Researcher: The target is the DH domain of human Rho guanine nucleotide exchange factor 40: AQQRLVSELIACEQDYVATLSEPVPPPGPELTPELRGTWAAALSARERLRSFHRTHFLRELQGCATHPLRIGACFLRHGDQFSLYAQYVKHRHKLENGLAALSPLSKGSMEAGPYLPRALQQPLEQLTRYGRLLEELLREAGPELSSECRALGAAVQLLREQEARGRDL

The starting binder is a nanobody, numbered sequentially along its chain: ELQLVESGGGLVQAGGSLTVSCAASGRLSGAVIMAWSRQAPGKERELVAGIWGGIVTHYADTVKGRFTISRDNAKNTLYLQMNSLKPEDTAMYYCAAGIKEGGGSGDVFDYWGQGTQVTVSG

Modeller: The structures and binding changes here are all computed predictions, unconfirmed by measurement.

Researcher: With that nanobody as the template, would F109Y tighten or loosen the predicted grip on the target?

Modeller: Loosen it. Phe109, in the binder's CDR3, only grazes target Arg150. Tyrosine adds a hydroxyl that may be costly to bury, but the mutant has no reliable modelled position, so the cause is uncertain.

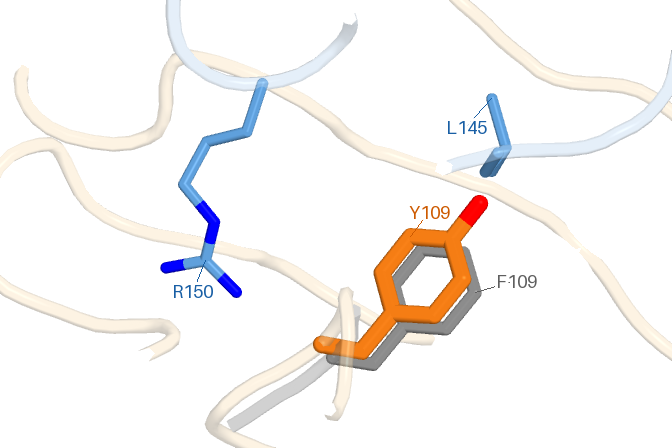
F109Y, with the old side chain in gray, the new one in orange, and target Leu145 and Arg150 in blue. The close-ups each come from a single predicted structure, whose polar contacts are dashed; the discussion ignores those that don't recur across predictions.

Researcher: Is I55L/H58V expected to make the binder stickier?

Modeller: No, predicted binding is about the same, so the template stays. In CDR2, Ile55 rests against target Glu135 and Arg160, and His58 against target Arg139, Gly142 and Pro143. The replacements cannot be placed confidently, and the pair could hide opposing effects.

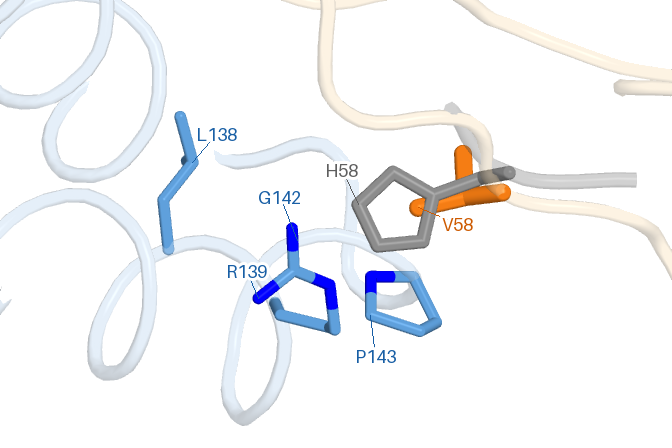
H58V beside target Leu138, Arg139, Gly142 and Pro143.

Researcher: Sort V32E into one of three bins: predicted stronger binder, weaker binder, or no change.

Modeller: Predicted weaker. Val32, in CDR1, lies against Arg150, Ala154 and Gln157 on a target helix. The mutant's geometry is uncertain, but a carboxylate probably pays too much to shed water where a small nonpolar group fits, even with an arginine nearby.

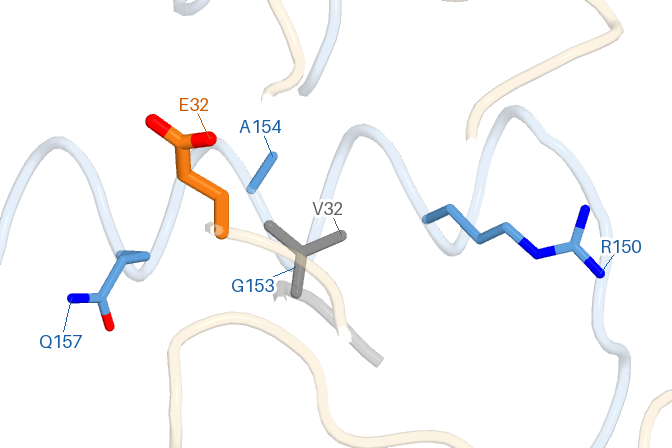
V32E beside target Arg150, Gly153, Ala154 and Gln157.

Researcher: Would A31E tighten or loosen the modelled grip?

Modeller: Loosen it. The binder's Ala31 has a backbone hydrogen bond with target Gln157. Glutamate could in principle keep that bond, so its length or charge may be the trouble, though there is no dependable structure to show it.

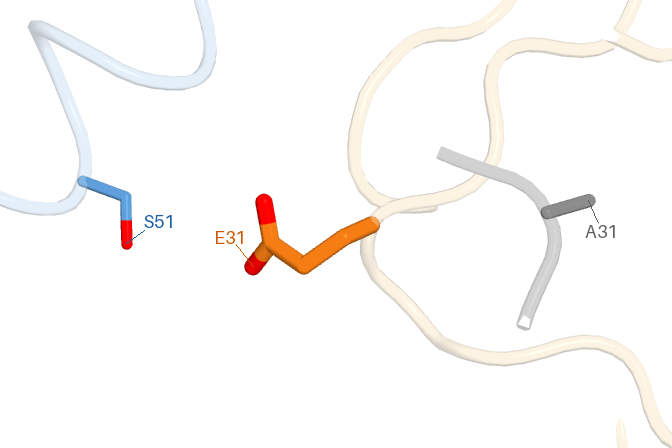
A31E with target Ser51, the old binder laid onto the new pose.

Researcher: Is I99T/K100L predicted to make the binder stickier?

Modeller: No, likely unchanged, and neither mutation is kept. In CDR3, Thr99 retains isoleucine's backbone hydrogen bond to target Arg150. Lys100 only skims target Leu76, Arg150 and Ala154, whereas leucine settles against them and Ala151. Elsewhere, binder Val32, Trp52 and Val108 lose their packing with target Gln157, Cys149 and Ser146, respectively, so gains and losses may cancel.

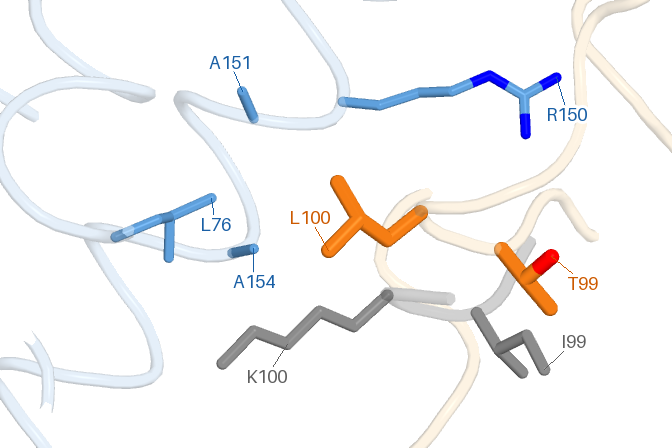
I99T/K100L beside target Leu76, Arg150, Ala151 and Ala154.

Researcher: Where do the predictions put W52Y: stronger, weaker, or no change?

Modeller: Weaker. Trp52, in CDR2, spans target Leu138, Pro143 and Cys149. Tyrosine's smaller ring plausibly covers this largely nonpolar patch less well, although its placement is unresolved.

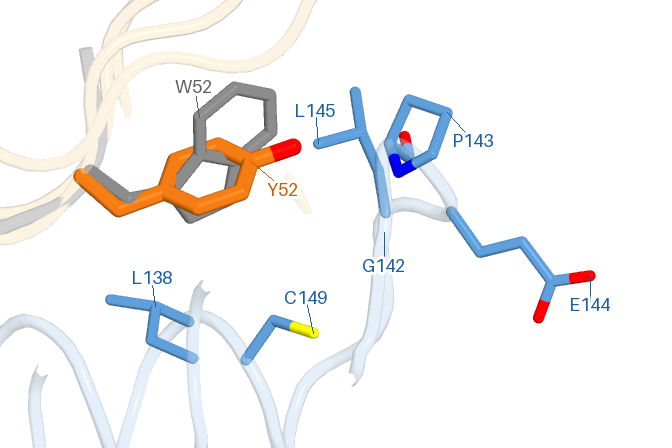
W52Y beside target Leu138, Pro143, Glu144, Leu145 and Cys149.

Researcher: Would I55Y tighten or loosen the computed grip?

Modeller: Neither, likely, so the template keeps Ile55, which lies against target Glu135 and Arg160. It is unclear where tyrosine would sit, but the result suggests that this position tolerates extra bulk without profiting from it.

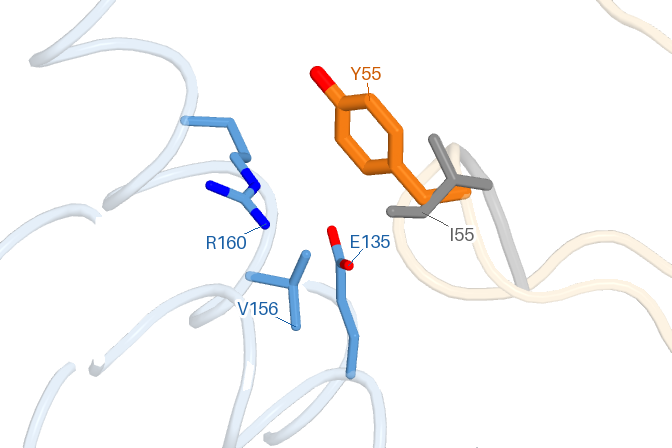
I55Y beside target Glu135, Val156 and Arg160.

Researcher: Is A31V/K100L expected to make the binder stickier?

Modeller: Yes, it is predicted to be far stickier, and this design becomes the template. The binder's Leu100 replaces lysine's glancing contacts with packing against target Leu76, Arg150, Ala151 and Ala154. Those nonpolar side chains and the arginine's carbon stem are natural partners for leucine. Binder Val31 only brushes target Gln157, where alanine had a backbone hydrogen bond. Binder Asp107 loses its backbone bond to target Arg150, and binder Val32 and Val108 again lose their packing with target Gln157 and Ser146.

It is tempting to credit leucine, but it made the same contacts alongside I99T with no net gain. Neither mutation appears alone, so the credit belongs to the pair.

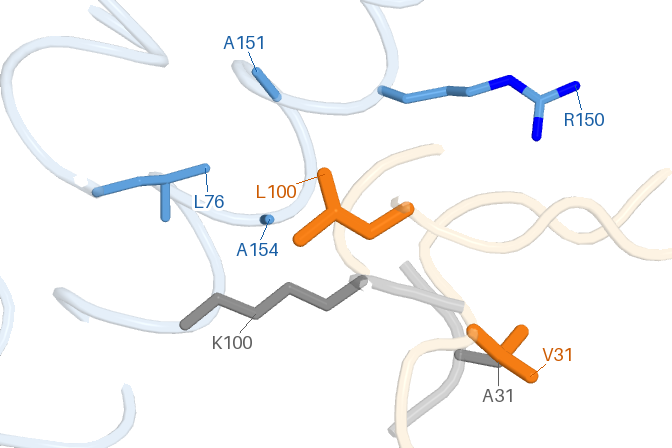
A31V/K100L, with target Leu76, Arg150, Ala151 and Ala154.

Researcher: Sort G98V/F109T by predicted binding: stronger, weaker, or no change.

Modeller: Far weaker. In the template's CDR3, Gly98 lightly touches target Arg150, and Phe109 now leans on target Leu145. Valine may crowd the loop, while threonine offers much less nonpolar surface than phenylalanine. The mutant has no trustworthy structure, and either mutation could be responsible.

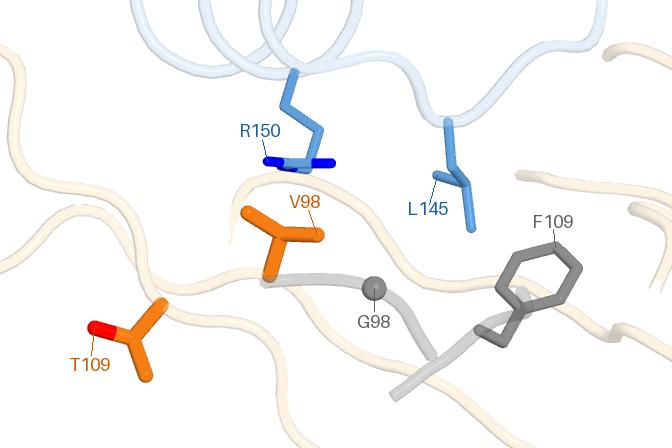
G98V/F109T beside target Leu145 and Arg150.

Researcher: Would I55V tighten or loosen the predicted grip?

Modeller: Tighten it, and the mutation joins the template. The binder's Ile55 at this stage rests only on target Glu135, while valine also regains contact with target Arg160. Valine keeps the branched shape with one carbon fewer, which may let CDR2 seat more neatly. That would fit the lack of gain from the larger residues here.

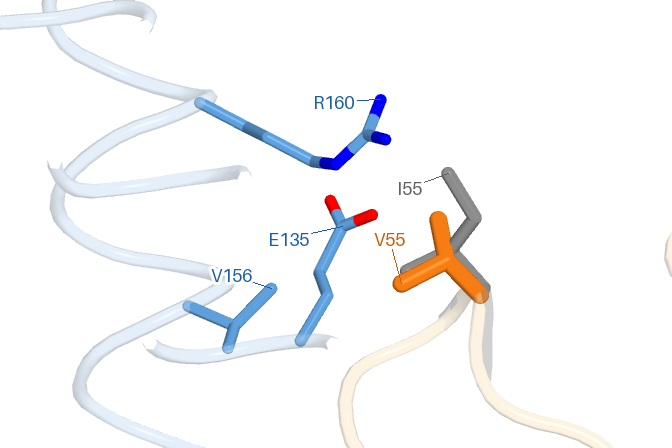
I55V beside target Glu135, Val156 and Arg160.

Researcher: Is D107K predicted to make the binder stickier?

Modeller: No, likely less sticky. Asp107, in CDR3, sits near the like-charged target Glu144, so reversing its charge looks attractive. Yet lysine forms no salt bridge and merely grazes target Pro143 and Leu145. Binder Trp52 gains packing, and Gly106 a backbone hydrogen bond, with target Leu145. Against that, the hydrogen bonds from binder Val31 to target Gln157 and from binder Trp52 to the target's Glu144 backbone disappear, as does the packing of binder His58 against target Arg139. Those losses may outweigh any relief of repulsion.

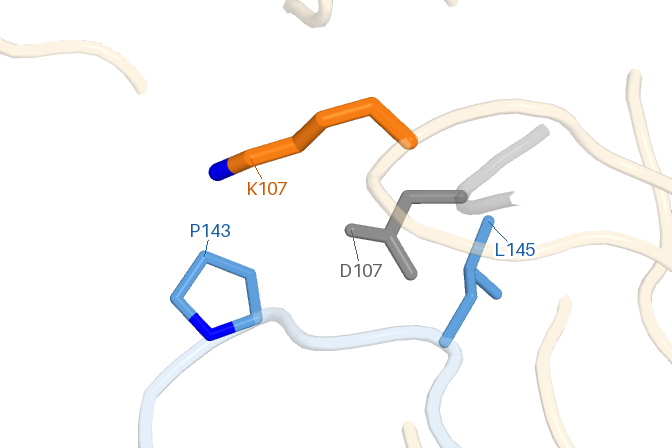
D107K with target Pro143 and Leu145, the old binder laid onto the new pose.

Researcher: Which predicted bin takes G98D/L100F: stronger binder, weaker binder, or no change?

Modeller: Much weaker binder. Its Phe100 covers the same target residues as leucine, and its Asp98 forms a salt bridge with target Arg150, which glycine hardly reached. Binder His58 also gains a hydrogen bond to the target's Gly142 backbone. However, Arg150 loses its salt bridge with binder Asp110 and its backbone hydrogen bond with binder Ile99. The new acid may compete with the arginine's existing partners, though phenylalanine's bulk could also contribute.

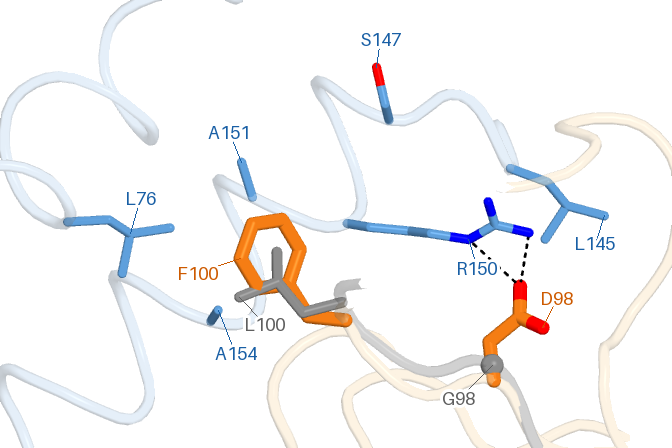
G98D/L100F beside target Leu76, Leu145, Arg150, Ala151 and Ala154.

Researcher: Would G98A tighten or loosen the modelled grip?

Modeller: Tighten it, so Ala98 enters the template. It keeps glycine's light touch on target Arg150 and also brushes target Leu145, while binder His58 gains a hydrogen bond to the target's Gly142 backbone. Alanine's own contacts explain little. It may steady the base of CDR3 by restricting the backbone, while being small enough to leave the arginine's partners in place.

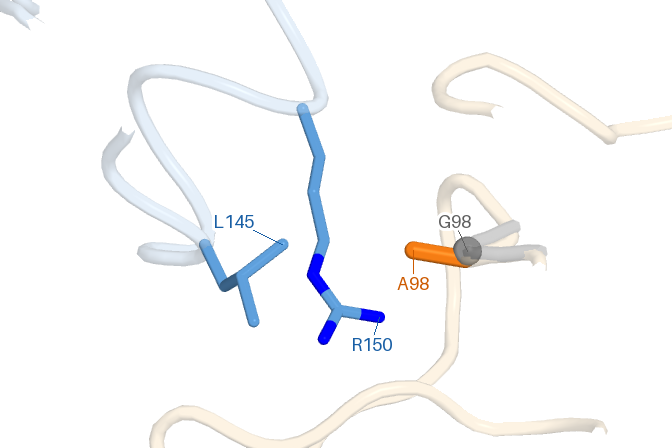
G98A beside target Leu145 and Arg150.

Researcher: Is V56K expected to make the binder stickier?

Modeller: No, it is predicted to be far less sticky. Val56, in CDR2, nestles among target Glu135, Leu138 and Arg139. Lysine's position is uncertain, but it probably sacrifices compact nonpolar packing and brings a positive charge near that arginine.

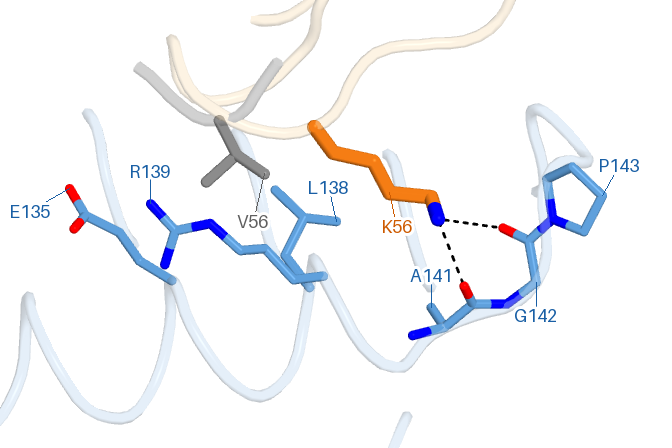
V56K beside target Glu135, Leu138, Arg139 and Pro143.

Researcher: Sort I33E: predicted stronger, weaker, or no change.

Modeller: Predicted far weaker. Ile33, in CDR1, sits against target Leu145, whereas glutamate makes only faint contact with it and Pro143. The neighbours rearrange too. Binder Trp52 and Ala98 gain packing with target Leu145, and Trp52 with target Cys149. But Trp52 and the framework's Leu47 lose their packing with target Pro143, and Trp52 loses its hydrogen bond to the target's Glu144 backbone. A charge seems to unsettle the nonpolar cluster around this target loop.

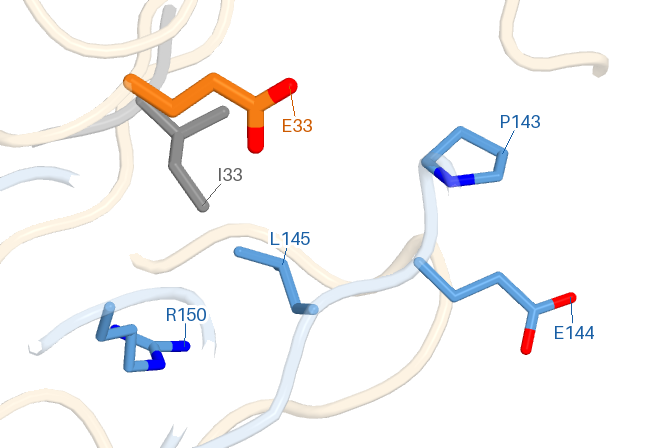
I33E beside target Pro143, Glu144, Leu145 and Arg150.

Researcher: Which design ranks best overall?

Modeller: The one carrying A31V/I55V/G98A/K100L. It is predicted to bind far better than the start, and its interface is modelled with confidence: ELQLVESGGGLVQAGGSLTVSCAASGRLSGVVIMAWSRQAPGKERELVAGIWGGVVTHYADTVKGRFTISRDNAKNTLYLQMNSLKPEDTAMYYCAAAILEGGGSGDVFDYWGQGTQVTVSG

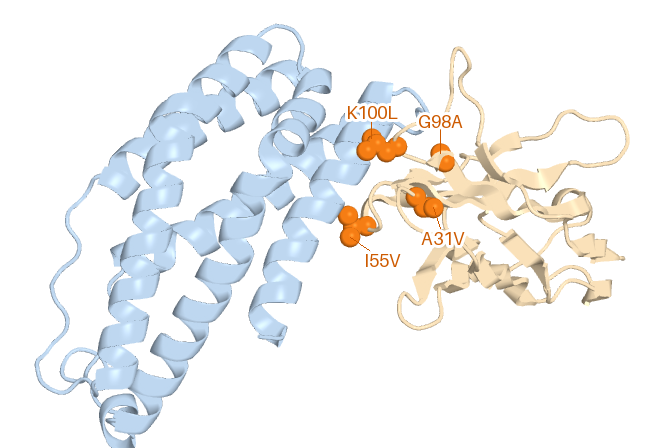
The whole final complex, with the target in pale blue, the binder in pale orange and the side chains of A31V/I55V/G98A/K100L as orange spheres.

Researcher: What does this target want from a binder?

Modeller: The predictions favor nonpolar packing around a polar anchor. That anchor is target Arg150, held by a salt bridge from binder Asp110 and backbone hydrogen bonds from binder Ile99, Gly102 and Val108. Beside it, alanine does best among the residues tried at binder position 98. Along the same target helix, the favored binder has Val32 against target Ala154, plus the pairing of Val31, by target Gln157, with Leu100, on the patch around target Leu76 and Ala151.

The target loop from Gly142 to Leu145 suits aromatic and aliphatic partners: binder Ile33, Leu47, Trp52, His58 and Phe109. Near target Glu135, compact valines are favored at binder positions 55 and 56.

The predictions disfavor glutamate at binder positions 31 to 33, lysine at 56 or 107, and tyrosine at 52 or 109. Larger residues at 98 are suspect too, though seen only in double mutants. An opposite charge nearby on the target is not reason enough to add a charged side chain, especially where it would disturb existing packing or hydrogen bonds.